# Antibody Fv variants against a SiaC family protein

The target is the SiaC family regulatory phosphoprotein domain-containing protein from a Crocinitomicaceae bacterium.

Target sequence (residues cited without a prefix): MNEFSEPKIEKNETNGVISITGISMMEDAMDFYKPLKDWADDYLKSNNNLVIDFELNYFNSSSAKQFIQLISKLEEDEYEGKVIWKYPNDHIIMYDRGKELEAILDVPFEFVGT

Starting Fv (H: for heavy and L: for light, each chain numbered sequentially): VH: QVQLQESGPGLVKPSETLSLTCTVSGFSVSKYRLHWVRQAPGKGLEWLGVILRTGTTTYNTPFTSRLTISVDTSKNQFSLKLSSVTAADTAVYYCARLSNSDKTHWGQGTLVTVSS VL: EIVLTQSPDFQSVTPKEKVTITCRASQSVIGLLHWYQQKPDQSPKLLIKHADELISGIPSRFSGSGSGTDFTLTINSLEAEDAATYYCQQAYKLPLTFGQGTKLEIK

Co-folded model of the target and the binder:
């Protein structure tokens, strides 16, 4: 049982994709996500197509703040990417949490059952 | 530059429908969540509701039976209708794009008075 | 619904003084708390986003702090032009909610 689990982060500069997979349960999520947010800032200086792909089994409130801050970087008029929110088909709570994020952000979401 | 501007009648009779339009320039109404907020004279700000990019609406609980928010993408406008008004609905009405980024913008507000 | 309670409701202040306004949320808003200034007959103006991020063009005498449920707006050397009503707003859950407001006046 991992009380402070960190997700797997993959950054694909060629295709403009960030993947965040697993469990995000860090007490201080800001330190963990800061490099990713800096990378996103740099990528967005020259690009408008960044996709953020989430496939999480769980995330805590500290992580939720970081996700909202990260996704908010995409709220530009010229933005042409999306957030992909993958959720286990037998885990309706994760789907509902994704819908809650969609409701407070100005970014296209695609929901994918897995 | 970004501008939101409310328009509609400034006086509405009790029991009738208050109808306002927000005309938007500088961004597409199809790309953002669009909000209505009001402020009764001398009172605080009251969030009325939002229309999401998907067309889904969420209204503040006291207004669920009386409030309709809609969008007209061809005119780049969104609208508020509040039915069965009373004097308690007298307020300045704001349209707004409320963002978690630097992209928050408010209209100038329009006073609507409900009076016989 | 997340209720925001500001303190004080009203404060009369002398220029150059430090002013502190608090906002307490009935449940955690995880730092998704914004501060607005509203002058008479004007629309609200965003000062601070995400509890502590100053908006471009806002004077540096304004600052914010807090997380979870307890938040603070500080004006470190009040100017006469800062006389206004200040609102906190949570943006974490629908319905969005505002604090009741804090009116600052100049003595």

All structures and binding effects described here are predicted by computation, not measured in a laboratory.

## L:Gly31→Trp

The predicted outcome of L:Gly31→Trp is a large loss of binding. In the starting design, which serves as the template, this CDR-L1 glycine only grazes Lys65 on a target helix. The mutant cannot be placed reliably on the target, so there are no new contacts to read. There may be too little room for an indole ring, or the loop may need glycine's backbone freedom.

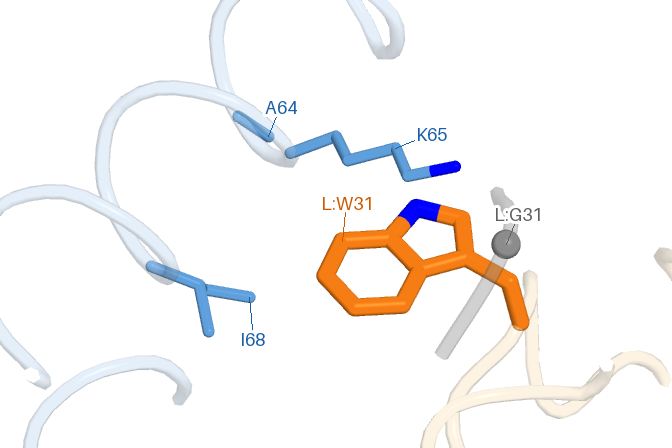
L:Gly31→Trp beside Ala64, Lys65 and Ile68, with the old residue in gray, the new side chain in orange and target residues in blue. Each close-up shows one of several predicted models, with close polar atoms joined by dashes; the text follows the consensus of the predictions, so the two can differ.

## L:Leu94→Asn

L:Leu94→Asn has essentially no effect on computed binding. The CDR-L3 leucine makes marginal contact with Ala103, while asparagine hydrogen-bonds to that residue's backbone. The new bond may only repay the cost of taking an amide out of water. The template keeps leucine.

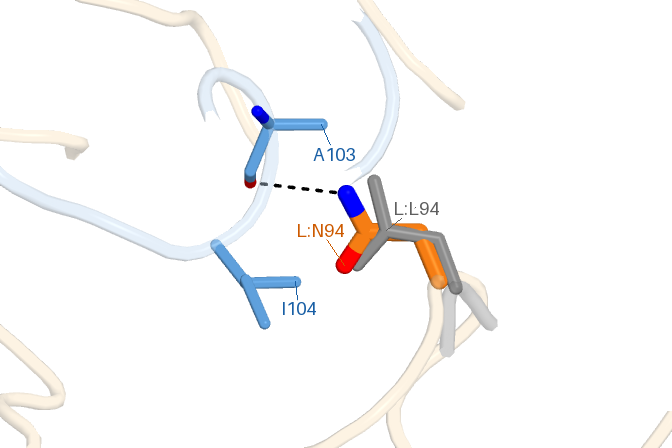
L:Leu94→Asn with target residues Ala103 and Ile104.

## H:Lys103→Arg and L:Gly31→Ser

With H:Lys103→Arg and L:Gly31→Ser in place, predicted binding is much weaker than for the template. Arginine preserves the salt bridge from CDR-H3 to Glu76. Serine adds a hydrogen bond to Lys65, but its neighbor L:Ile30 loses contact with Ala64. A disturbed CDR-L1 is a plausible cause, though this mutant alone cannot separate the two changes.

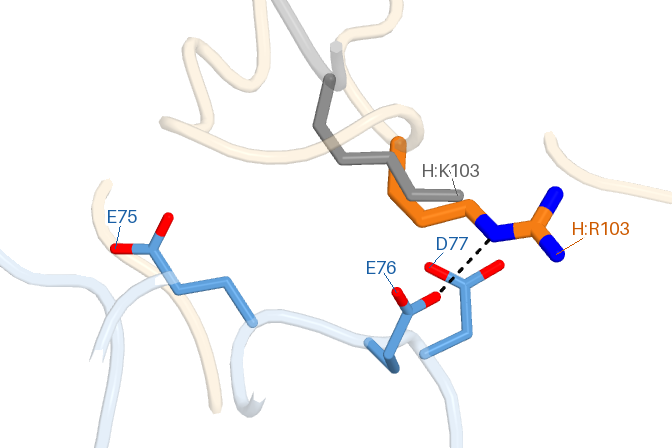
H:Lys103→Arg near target residues Glu75, Glu76 and Asp77.

## H:Asn100→Phe and L:Ile30→Gln

The modelled outcome of H:Asn100→Phe with L:Ile30→Gln is a large loss of binding. In the template, the CDR-H3 asparagine hydrogen-bonds to the backbone of Ile104, and the CDR-L1 isoleucine rests against Ala64 and Lys65. No dependable complex emerges for the mutant. Phenylalanine's side chain cannot form that bond, and glutamine makes a hydrophobic contact polar, so either change could be responsible.

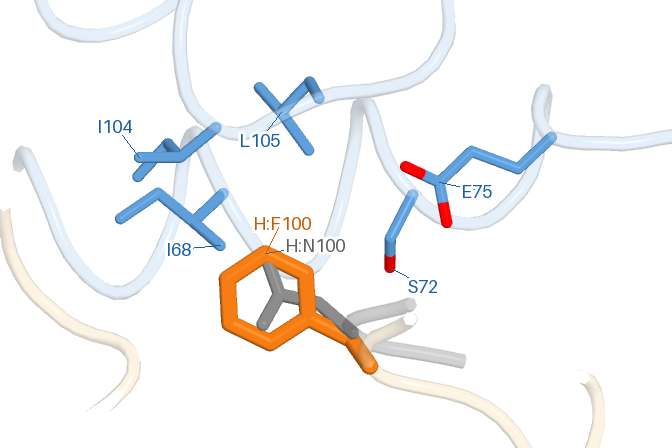
H:Asn100→Phe among target residues Ile68, Ser72, Glu75, Ile104 and Leu105.

## H:Lys103→Arg

On its own, H:Lys103→Arg is predicted to be neutral and is not retained. Either positive side chain pairs with Glu76, and an extra hydrogen bond from H:Arg33 to the Leu105 backbone brings no evident benefit. This points to L:Gly31→Ser as the likely source of the loss when the two changes are combined.

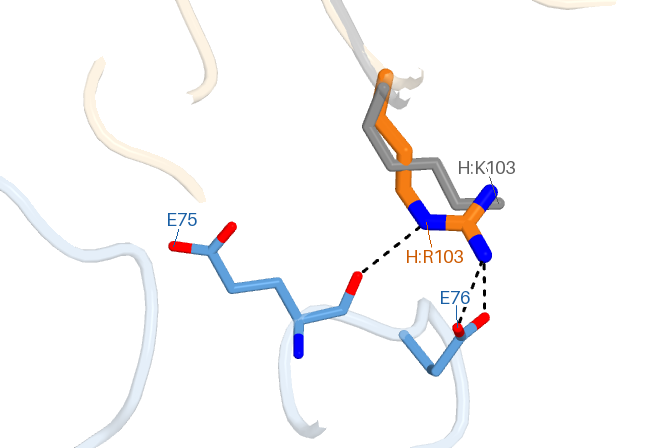
H:Lys103→Arg beside target residues Glu75 and Glu76.

## L:Ile30→Phe and L:Tyr92→Trp

With L:Ile30→Phe and L:Tyr92→Trp, binding is expected to be weaker than for the template. Phenylalanine touches Ser61 in place of isoleucine's partners, Ala64 and Lys65. In CDR-L3, tryptophan keeps tyrosine's contact with Ile68 and also reaches Ala64. The larger rings seem to shift the packing along this helix to a poorer fit, although neither is tested alone.

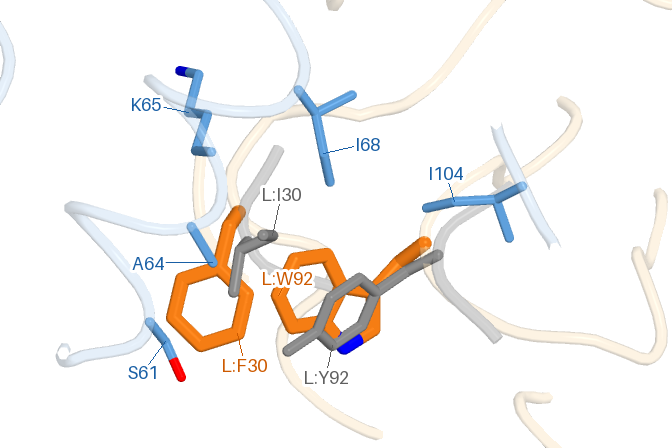
L:Ile30→Phe and L:Tyr92→Trp with target residues Ser61, Ala64, Lys65, Ile68 and Ile104.

## L:Leu96→Tyr

The outcome of L:Leu96→Tyr is a predicted gain in binding. Leucine at this CDR-L3 position has no consistent contact with the target, whereas tyrosine packs against Ile104. The longer aromatic side chain probably spans a gap and covers hydrophobic surface that leucine cannot reach. This mutant becomes the template.

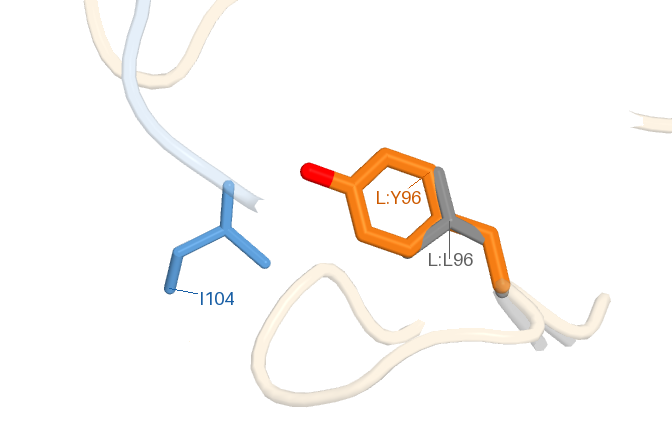
L:Leu96→Tyr with target residue Ile104.

## H:Arg33→Lys

H:Arg33→Lys is computed to be unfavorable. The CDR-H1 arginine lies against Ile104, Leu105 and Asp106, hydrogen-bonds to the Ile104 backbone, and holds Asp106 through both a salt bridge and a bond from its own backbone. Lysine retains these polar links but trades contact with Leu105 for Ala103. Positive charge alone appears insufficient here, and the flat shape of arginine's guanidinium group may matter.

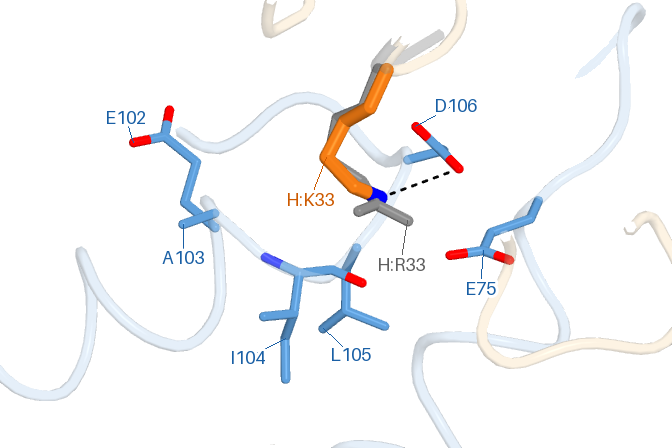
H:Arg33→Lys with target residues Glu75 and Glu102 through Asp106.

## H:Leu98→Trp

With H:Leu98→Trp in place, modelled binding is far weaker than for the template. Both side chains merely brush Asp106, but nearby H:Ser99 loses its hydrogen bond to Glu75, which bonds to the backbone of H:Asn100 instead. This suggests an indirect effect, with the bulky ring distorting CDR-H3.

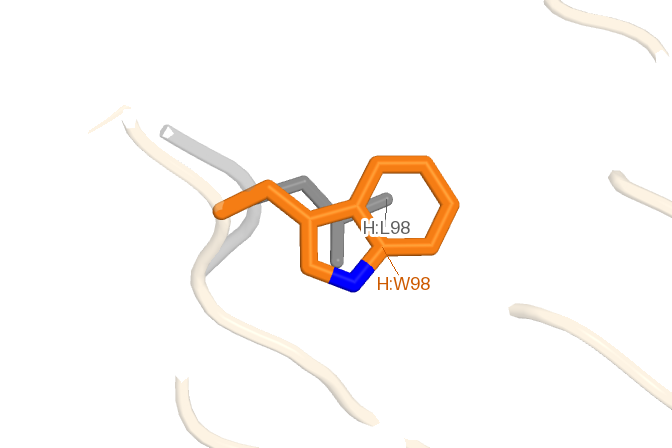
H:Leu98→Trp, with no target residue close enough to be drawn.

## L:Leu94→Tyr

L:Leu94→Tyr brings a gain in predicted binding. In the current template, leucine sits against Ala103. Tyrosine covers both Ala103 and Ile104 and hydrogen-bonds to the Ala103 backbone. Meanwhile L:Tyr96 loses its contact with Ile104, and H:Tyr32 gains one with Asp77.

Asparagine bonds to the same backbone without benefit, albeit in an earlier template, so the advantage probably comes from combining the bond with ring packing. The template now carries L:Tyr94 and L:Tyr96.

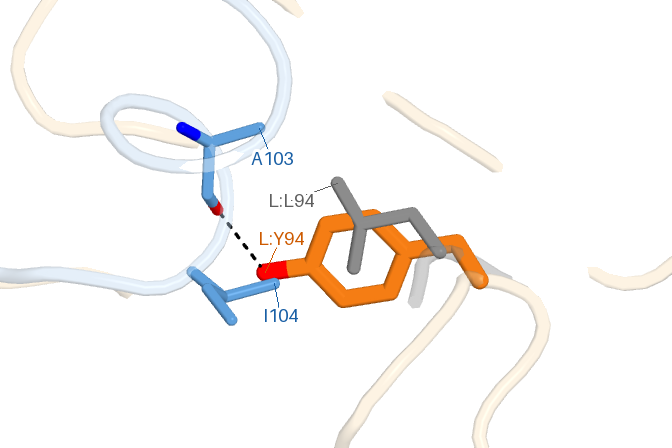
L:Leu94→Tyr with target residues Ala103 and Ile104.

## L:Ile30→Gln and L:Gly31→Tyr

Together, L:Ile30→Gln and L:Gly31→Tyr are predicted to be strongly unfavorable. Glutamine gives up isoleucine's contacts with Ala64 and Lys65 for Ser61, while tyrosine lies against Lys65. Across the interface, H:Ser28 and H:Lys31 pick up Asp77 and H:Leu52 leaves Ala103, hinting that the whole Fv shifts. The changes are not separated, but the result fits the poor showing of tryptophan and serine in place of L:Gly31.

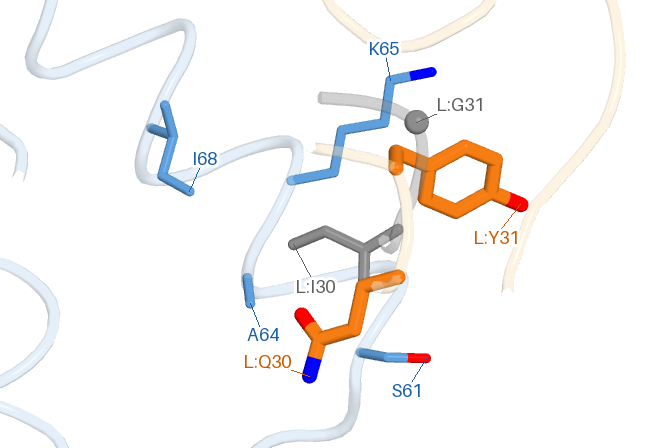
L:Ile30→Gln and L:Gly31→Tyr beside target residues Ser61, Ala64, Lys65 and Ile68.

## H:Lys103→Gly and L:Tyr94→Pro

With H:Lys103→Gly and L:Tyr94→Pro, computed binding falls far below that of the template. Neither new residue keeps a steady hold on the target, so the Glu76 salt bridge disappears along with tyrosine's hydrogen bond and packing. H:Asn100 also leaves Ile68. Its new bonds to Glu75, and a contact between H:Arg53 and Val107, apparently do not compensate. How the loss divides between the changes is unknown.

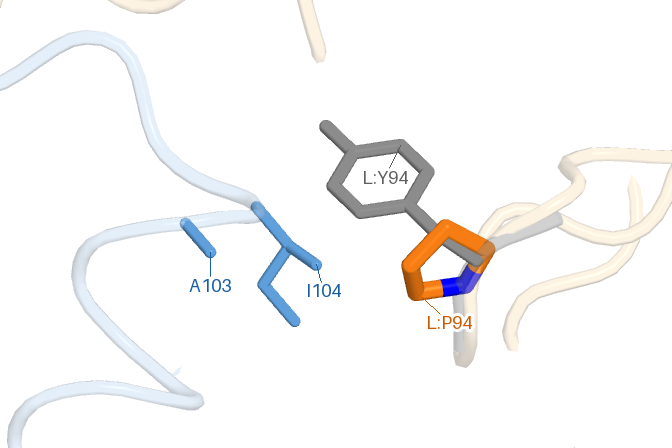
L:Tyr94→Pro with target residues Ala103 and Ile104.

## L:Lys93→Arg

The expected outcome of L:Lys93→Arg is no real change in binding, and the template keeps lysine. This CDR-L3 lysine has no regular partner on the target, while arginine reaches Glu100 to form a salt bridge. A charge pair at the edge of an interface often adds little because water competes for both partners, which may be the case here.

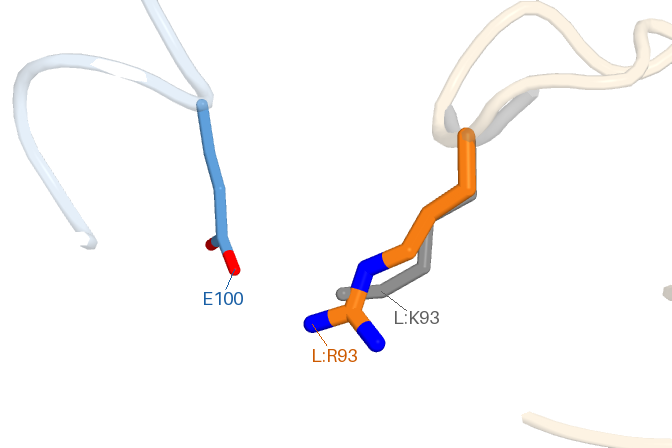
L:Lys93→Arg with target residue Glu100.

## H:Gly26→Glu

H:Gly26→Glu has no appreciable effect on predicted binding and is not carried forward. Glycine and glutamate alike make only glancing contact with Asp77 from the start of CDR-H1, and a distant new contact between L:Ile30 and Ser61 makes no evident difference. The position is probably too peripheral for the added charge to matter.

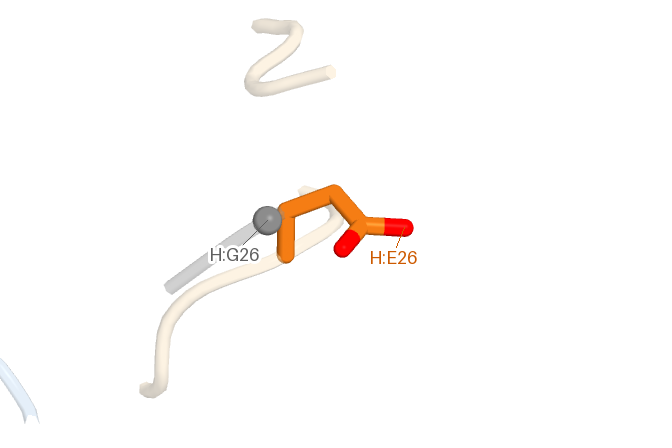
H:Gly26→Glu, with no target residue near enough to show.

## H:Arg53→Glu

With H:Arg53→Glu in place, binding is predicted to be much weaker than for the template. The CDR-H2 arginine rests on Pro108, and the mutant has no trustworthy bound arrangement to compare. Beyond any lost packing, the charge reversal would put a carboxylate near Asp106 on an already acidic surface, so repulsion is a reasonable inference.

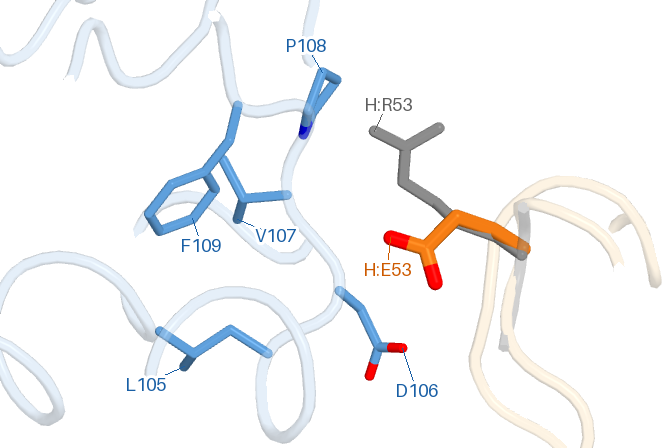
H:Arg53→Glu laid onto the template's pose, with target residues Leu105, Asp106, Val107, Pro108 and Phe109.

## H:Arg33→His and L:Leu32→Ile

The computed outcome of H:Arg33→His with L:Leu32→Ile is a gain in binding. Histidine gives up the Asp106 salt bridge and the bond to Ile104, but hydrogen-bonds to the backbones of Glu102, Ala103 and Leu105. It packs along Ala103 through Asp106 and keeps the bond from its own backbone to Asp106. In CDR-L1, isoleucine contacts Ile68 just as leucine does.

Elsewhere, H:Arg53 gains Val107, H:Ser101 gains Ser72 and H:Arg97 pairs with Asp77, while H:Tyr32 stops packing on Asp77. A compact, flat ring may suit the exposed backbone at this helix end, consistent with lysine faring poorly despite its charge. Neither change is isolated, however, so the gain belongs to the pair. Both enter the template.

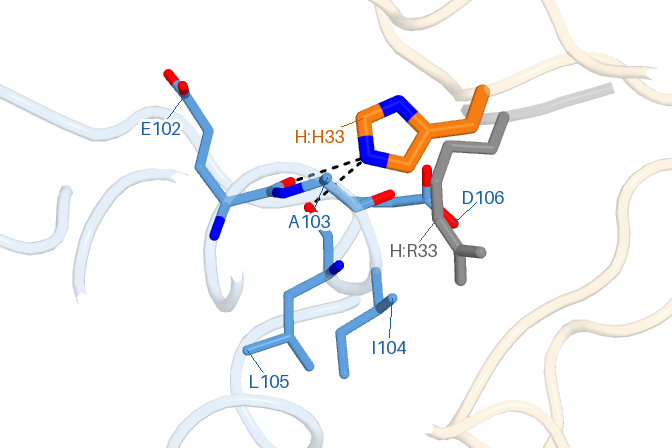
H:Arg33→His with target residues Glu102, Ala103, Ile104, Leu105 and Asp106.

## H:Arg33→His, L:Leu32→Ile, L:Leu94→Tyr and L:Leu96→Tyr together

The best design of the series carries these four changes. Its predicted binding is far stronger than that of the starting Fv, and its interface is modelled with confidence, with both new tyrosines touching Ile104.

Final Fv: VH: QVQLQESGPGLVKPSETLSLTCTVSGFSVSKYHLHWVRQAPGKGLEWLGVILRTGTTTYNTPFTSRLTISVDTSKNQFSLKLSSVTAADTAVYYCARLSNSDKTHWGQGTLVTVSS VL: EIVLTQSPDFQSVTPKEKVTITCRASQSVIGILHWYQQKPDQSPKLLIKHADELISGIPSRFSGSGSGTDFTLTINSLEAEDAATYYCQQAYKYPYTFGQGTKLEIK

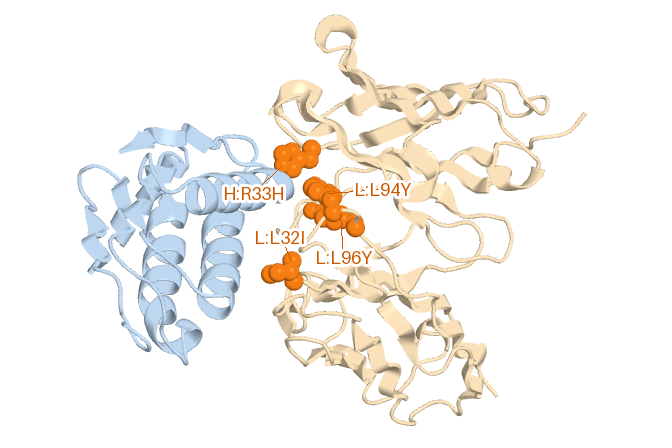
The whole final complex, with the target in pale blue, the binder in pale orange and side chains that differ from the start as orange spheres.

## What this target wants from a binder

The predictions favor hydrogen bonds to the target's backbone combined with close packing along Glu102 to Asp106, where a helix runs into a loop. Tyrosines at L:94 and L:96 suit this patch, as does histidine at H:33 when paired with L:Ile32. An added polar contact alone, as from L:Asn94 or L:Arg93, brings no computed gain.

Around the acidic loops, they favor positive and hydrogen-bonding side chains. H:Lys103 pairs with Glu76, where arginine serves equally well. H:Arg97 and H:Tyr32 engage Asp77, H:Ser99 and H:Ser101 bond to Glu75, and H:Arg53 lies along Asp106 to Pro108.

On the helix bearing Ala64, Lys65 and Ile68, the preferred arrangement is L:Ile30, L:Ile32 and L:Tyr92 for packing, with glycine at L:31 and H:Asn100 linking Ile68 to the Ile104 backbone.

The predictions argue against replacing L:Gly31, and against tryptophan at H:98, lysine at H:33 or a negative charge at H:53. Glutamine or phenylalanine at L:30, tryptophan at L:92, proline at L:94, phenylalanine at H:100 and glycine at H:103 also call for caution, although each is seen only alongside a second change.